Interviewer: The starting design is a nanobody against the C-terminal cupin domain of a type II phosphomannose isomerase from Pseudomonadota.

Target: MANTYKRGDKDNRPWGTWEVLDAGDNFCVKRICVTPGNILSLQSHNFRSEHWIIVKGEAVVTLGEEKIVKKADESVYIPVKTKHRIQNDTKENMEFIEIQTGDNLDENDIIRYEDVYGRTK

Starting nanobody: QVQLQESGGGLVQAGGSLRLSCAVSGITVDDIAMYWYRQAPGKQRELVAIIAIGGNTQYADSAKGRFTISRDNTKNTVYLQMDNLKPEDTAVYYCNAFKRSVNYWGQGTQVTVSS

Backbone model:
Amino acid sequence: MANTYKRGDKDNRPWGTWEVLDAGDNFCVKRICVTPGNILSLQSHNFRSEHWIIVKGEAVVTLGEEKIVKKADESVYIPVKTKHRIQNDTKENMEFIEIQTGDNLDENDIIRYEDVYGRTK
Amino acid sequence: QVQLQESGGGLVQAGGSLRLSCAVSGITVDDIAMYWYRQAPGKQRELVAIIAIGGNTQYADSAKGRFTISRDNTKNTVYLQMDNLKPEDTAVYYCNAFKRSVNYWGQGTQVTVSS
Repeated sequence: MANTYKRGDKDNRPWGTWEVLDAGDNFCVKRICVTPGNILSLQSHNFRSEHWIIVKGEAVVTLGEEKIVKKADESVYIPVKTKHRIQNDTKENMEFIEIQTGDNLDENDIIRYEDVYGRTK
Repeated sequence: QVQLQESGGGLVQAGGSLRLSCAVSGITVDDIAMYWYRQAPGKQRELVAIIAIGGNTQYADSAKGRFTISRDNTKNTVYLQMDNLKPEDTAVYYCNAFKRSVNYWGQGTQVTVSS
């Protein structure tokens, strides 16, 4: 199906960039860059969990009802059906590796709770 | 130390408008993401709006299209403009900032929307 991630999929977004580094039947690995002062949409997933490792800069992570600071070399686990968001409250680029795991890694398995970055055409 | 003080709440008829203010000290409002939350009696506190350091905003579904978060750097103040108010918007509204793993909360301001 066109919703399956594959290596080399990428996009430029108003908040930064993402790229799929590798993908298989039950995992997907993305590199994600968030430019200074930007915030990604609050979202959750029904069928996947996510593991984030901050590799550059510092992030504020929303996980359920909690906000958590994560620095380079630190990580966070996001269970299925858990609201999450990452934001860059610094003046430098932030980068993290996202590892998705689960039996259904459909790009359309996303519930967004508001996205103010120009998704309209 | 970061301190937040809300004002601008009150009683308003359904369909009316209010503008809430959050005066901030101890940090500049463009150096920190700023949040508005609300809590109705017997309910959990819920996020209403965010303004990120870069200026982009996000809103809860219940607020989308009716509420606008903004900031004024010269007054070091964050605002929540609430239009087309409904009785279900009745709640205590809280300004919030998050820095160095600490949440800073204001005292809250009551908004009551009558039918």

How does it sit?

Designer: Structures and binding effects alike come from computation, not measurement. Numbering runs sequentially along each chain, not by an antibody scheme. In the nanobody's CDR2, I50 and A52 rest against target I39, I53 meets target G37 and D89, and Q58 reaches target R85. Nanobody Y35, Y37, N96, F98 and N103 gather around target K67.

Interviewer: Taking the nanobody swaps in turn, what does G54A do?

Designer: G54, in CDR2, shares a backbone hydrogen bond with target G37. The variant scores above the start and becomes the parent, the design that further swaps build on. Alanine keeps the bond and nestles against target G37 and N38, so its methyl probably fills a little spare room.

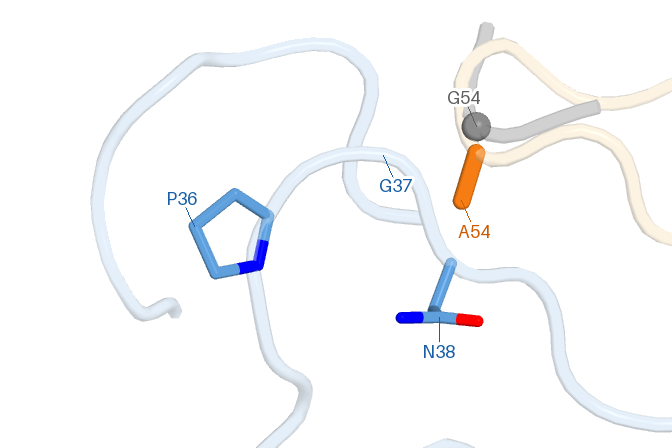
G54A beside target P36, G37 and N38, with the old side chain gray, the new one orange and target residues blue. Each close-up shows one of several predicted models, with close polar atoms joined by dashes; the discussion ignores those that don't recur across predictions.

Interviewer: What about A54S with N103D?

Designer: A54 has those contacts, while N103, in CDR3, hydrogen-bonds to target K67. The pair is a far poorer predicted binder than the parent. Serine adds hydrogen bonds to target G37 and N38, and aspartate forms a salt bridge with K67. These contacts don't explain the drop, and neither swap can be blamed alone.

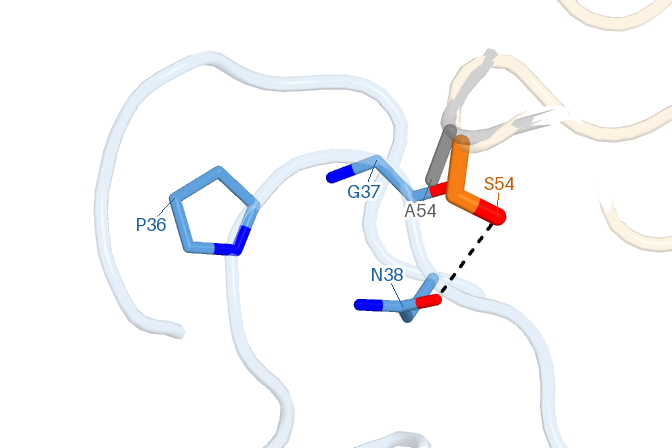
A54S beside target P36, G37 and N38.

Interviewer: And F98S?

Designer: F98, in CDR3, lies across target strand residues V60, K67 and V69. Serine is expected to reduce affinity sharply. No reliable pose emerges, but a small polar group presumably cannot replace a ring covering valines and a lysine's hydrocarbon stem.

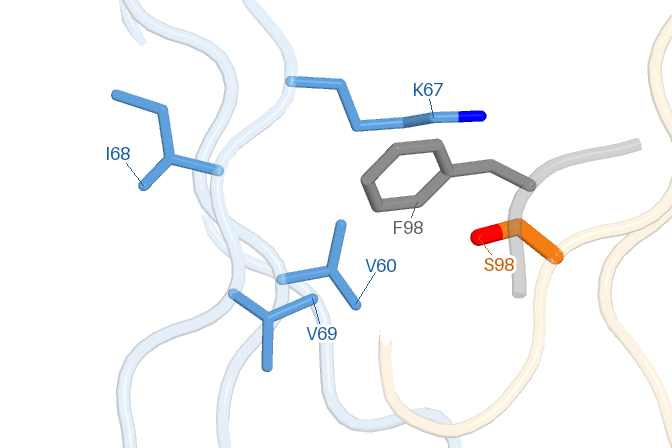
F98S with target V60, K67, I68 and V69.

Interviewer: How does Y35D with T57S fare?

Designer: Y35, in CDR1, leans on target K67 and hydrogen-bonds to Q87; T57, in CDR2, grazes target D115, Y117 and G118. This variant scores below the parent. Aspartate makes a salt bridge with K67, and serine skims target D115 and V116. Nanobody Y37 and N103 lose their hydrogen bonds to K67, which may outweigh the new bridge.

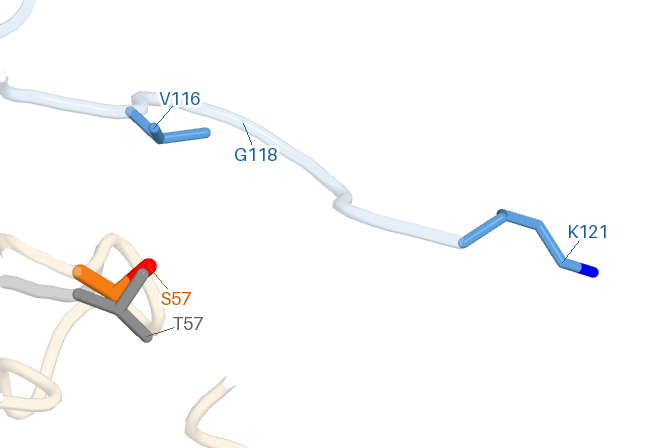
T57S with target V116, G118 and K121.

Interviewer: What happens with F98L?

Designer: This replaces the ring over target V60, K67 and V69, and is expected to hurt badly. Leucine touches the same residues, so the contacts alone don't explain it. The patch may prefer a broad, flat face to a branched one.

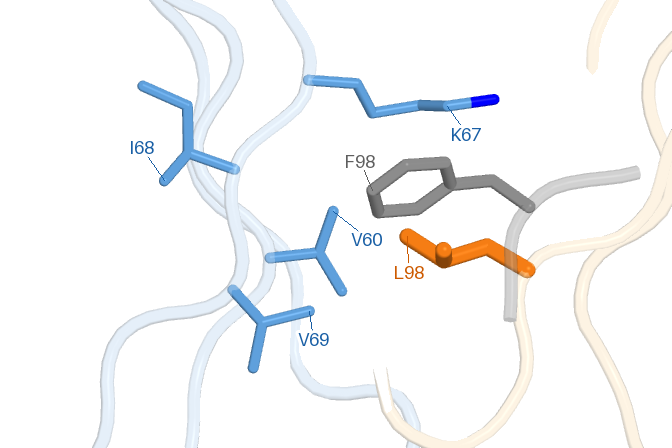
F98L with target V60, K67, I68 and V69.

Interviewer: And N103W?

Designer: N103 hydrogen-bonds to target K67. With tryptophan there, the design scores far below the parent. The ring presses against the lysine, but that bond disappears, as does the one from nanobody N96. Bulk seems to disrupt the polar arrangement.

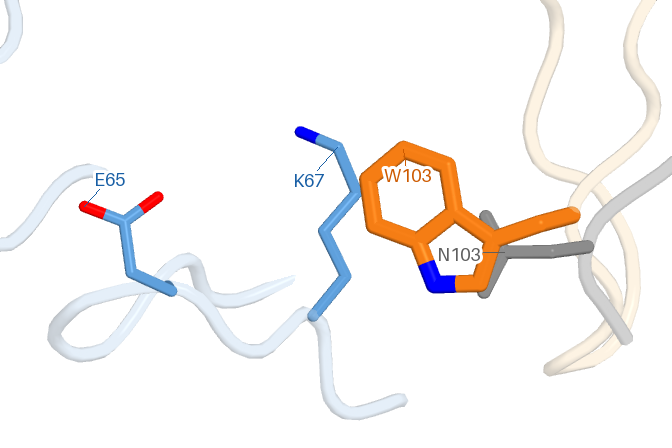
N103W near target E65 and K67.

Interviewer: What of Y35E with Y59N?

Designer: Y35 contacts target K67 and Q87, while Y59, in CDR2, just reaches target Y113. Predicted binding is about unchanged, so the parent stays. Glutamate forms salt bridges with target K67 and R85, and asparagine meets target Y117. Losses may offset this: nanobody Y37 and N103 no longer bond to K67, and A54 leaves target N38.

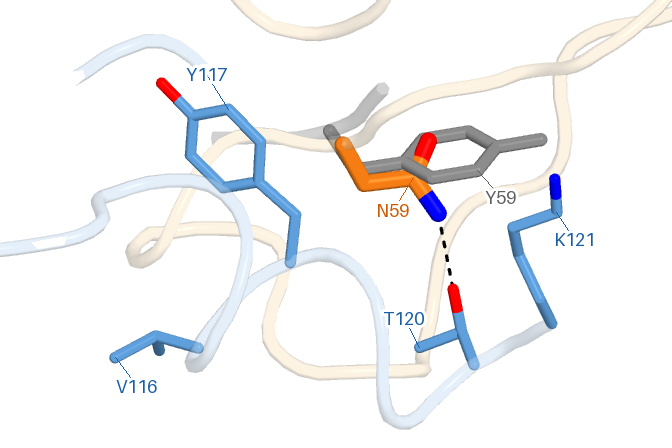
Y59N with target V116, Y117, T120 and K121.

Interviewer: How about A33L?

Designer: A33, in CDR1, lightly brushes target Q87 and D89. Leucine makes a much poorer predicted binder. Its placement is too uncertain to read contacts from, though there may simply be no room for a larger side chain.

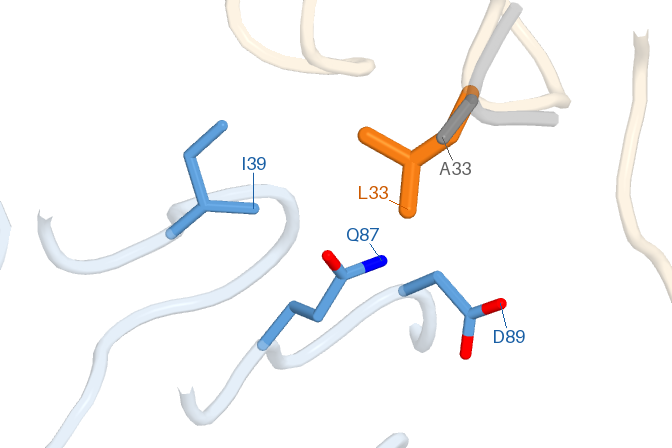
A33L near target I39, Q87 and D89.

Interviewer: What does A54N do?

Designer: A54 fits against target G37 and N38, with a backbone bond to G37. Asparagine is expected to reduce affinity. It gains hydrogen bonds to target N38 and R119 but loses the one to G37, suggesting that a compact residue better preserves the close backbone approach.

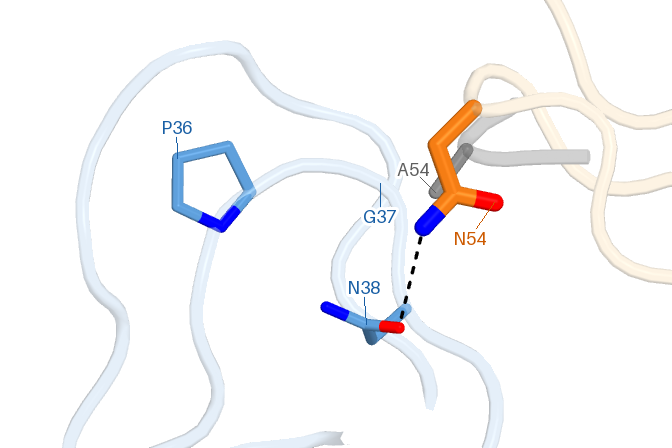
A54N beside target P36, G37 and N38.

Interviewer: And T57Q with F98D?

Designer: T57 grazes target D115, Y117 and G118, and F98 covers target V60, K67 and V69. The variant scores far below the parent and has no dependable pose. Losing the ring is the likely cause, given the single swaps at 98, although T57Q could contribute.

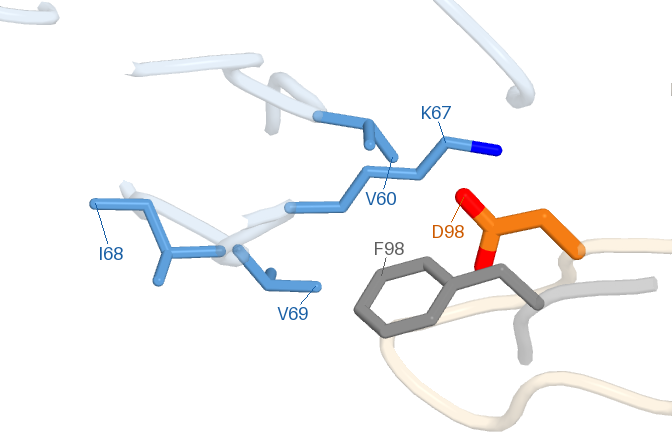
F98D with target V60, K67, I68 and V69.

Interviewer: What about N56G?

Designer: N56, in CDR2, hydrogen-bonds to target Y117 in the starting design, but in the parent only skims target G37, N38, I39 and G118. Glycine is expected to help, and this variant becomes the parent. It makes no lasting target contact, so the gain has no direct explanation; perhaps glycine lets the loop turn more comfortably.

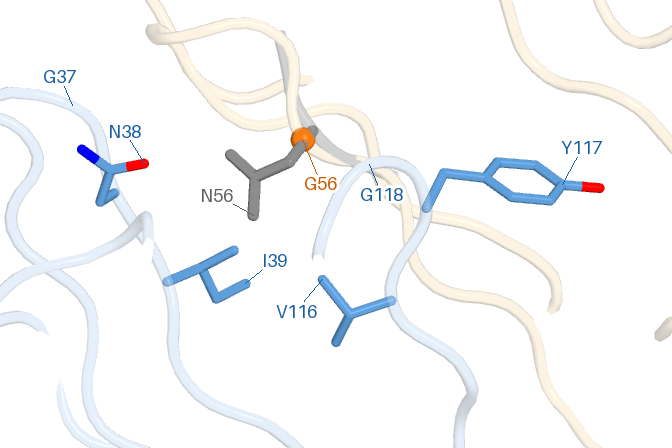
N56G amid target G37, N38, I39, V116, Y117 and G118.

Interviewer: How do I50V and F98E fare together?

Designer: I50 rests on target I39, and F98 on target V60, K67 and V69. Together they are expected to reduce affinity greatly. The complex cannot be modelled with confidence. A carboxylate probably suits those valines poorly, but the share due to I50V is unknown.

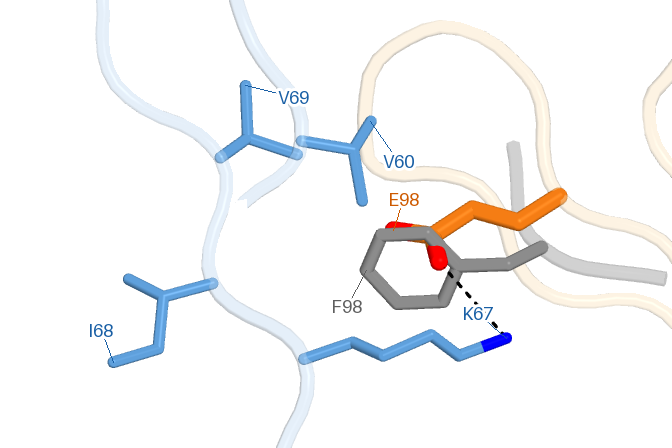
F98E with target V60, K67, I68 and V69.

Interviewer: And D31N?

Designer: D31, in CDR1, makes glancing contact with target K91. The variant scores about level with the parent and isn't kept. Asparagine touches K91 just as faintly, so the charge seems to matter little here.

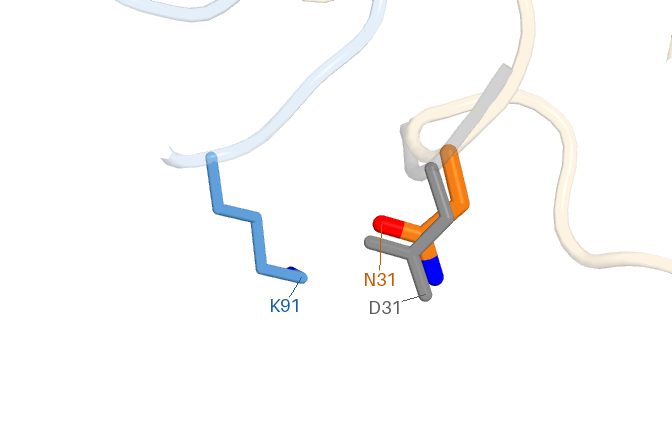
D31N near target K91.

Interviewer: What happens with I32V and Y59A?

Designer: I32, in CDR1, has no consistent target contact, and Y59 now brushes target Y113, E114 and D115. This is a better predicted binder, and both swaps carry forward. V32 remains out of contact, while A59 pairs backbone to backbone with target D115. Nanobody Q58 loses its bond to target L40, and nanobody K64 its contact with D115. Removing the ring may let the backbones approach, but neither swap is tested alone.

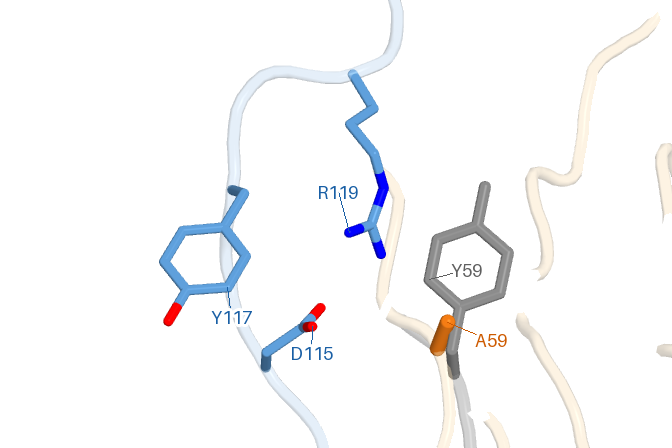
Y59A with target D115, Y117 and R119.

Interviewer: How about Q58E?

Designer: Q58 lies against target I39, S41, E114 and V116 and hydrogen-bonds to R85. Glutamate is expected to leave affinity much the same, so the parent stands. It gains salt bridges with target R85 and R119 and a hydrogen bond to S41, but repulsion from nearby E114 may cancel the benefit.

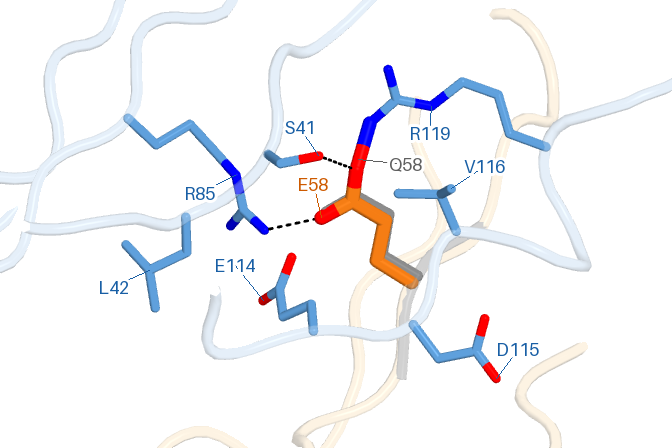
Q58E among target S41, R85, E114 and R119.

Interviewer: And G55H with Q58H?

Designer: G55, in CDR2, has no stable target partner, while Q58 has the contacts just described. The pair is expected to hurt. H55 stays unengaged, and H58 meets target E114, D115 and V116, bonding to D115's backbone. The pose shifts: nanobody I50 trades target I39 and R85 for V116, and nanobody Y37 loses its bond to target K67. New contacts from nanobody L47 and T57 apparently don't compensate.

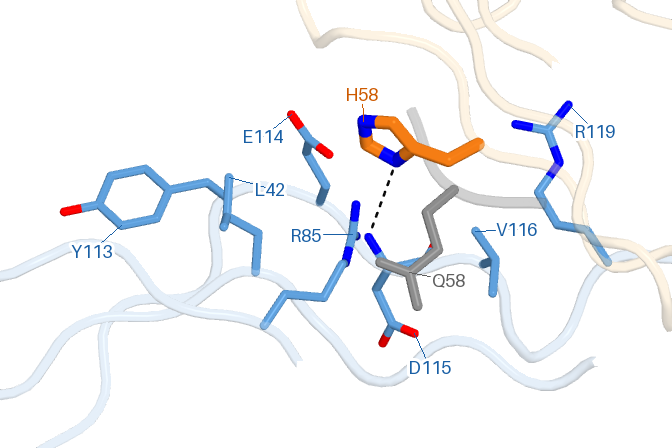
Q58H among target R85, E114, D115 and V116.

Interviewer: What does N103E do?

Designer: N103 offers target K67 a neutral hydrogen-bond partner. Glutamate scores far below it. A salt bridge to K67 forms, and nanobody Q58 regains its bond to target L40, so the contacts don't account for the loss. Stripping water from a carboxylate may cost more than the bridge returns, which would also fit the variant containing N103D.

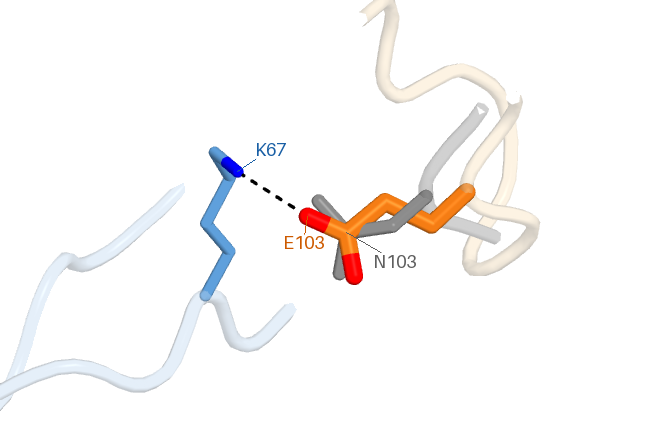
N103E beside target K67.

Interviewer: What about Q58E with S101G?

Designer: Q58 bonds to target R85 amid I39, S41, E114 and V116, and S101, in CDR3, grazes target V69. The variant is a comparable predicted binder and isn't carried forward. Glutamate forms a salt bridge with R85 and bonds to target L42's backbone but leaves I39 and V116, possibly an even trade. Glycine still only skims V69.

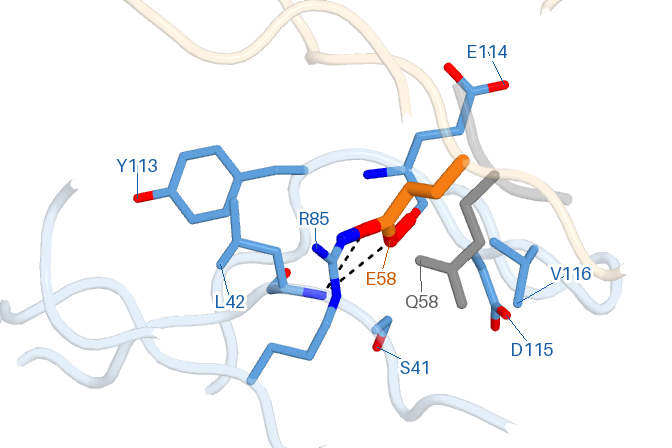
Q58E among target S41, L42, R85 and E114.

Interviewer: Which design comes out best overall?

Designer: The one carrying I32V, G54A, N56G and Y59A: QVQLQESGGGLVQAGGSLRLSCAVSGITVDDVAMYWYRQAPGKQRELVAIIAIAGGTQAADSAKGRFTISRDNTKNTVYLQMDNLKPEDTAVYYCNAFKRSVNYWGQGTQVTVSS

It scores far above the start, and its interface is predicted with confidence.

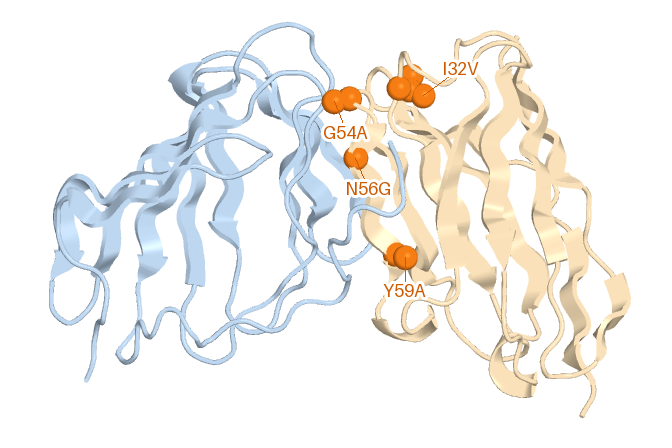
The whole final complex, with the target pale blue, the nanobody pale orange and side chains that differ from the start as orange spheres.

Interviewer: So what does this target want from a binder?

Designer: The predictions favor phenylalanine at nanobody position 98, spread over target V60, K67 and V69; even leucine falls far short. Around K67 they favor neutral partners: nanobody Y35, Y37, N96 and N103. No variant adding a salt bridge to that lysine scores above its parent.

In CDR2, they favor hydrophobic I50 and A52 against target I39, I53 against target G37 and D89, and glutamine or glutamate at 58 facing target R85. Small residues suit the rest: alanine at 54, glycine at 56 and, alongside I32V, alanine at 59. The best design makes backbone hydrogen bonds to target G37 and D115 and, through framework D61, to target Y113.

They argue against losing the ring at 98, acids or bulk at 103, and larger side chains such as leucine at 33 or asparagine at 54.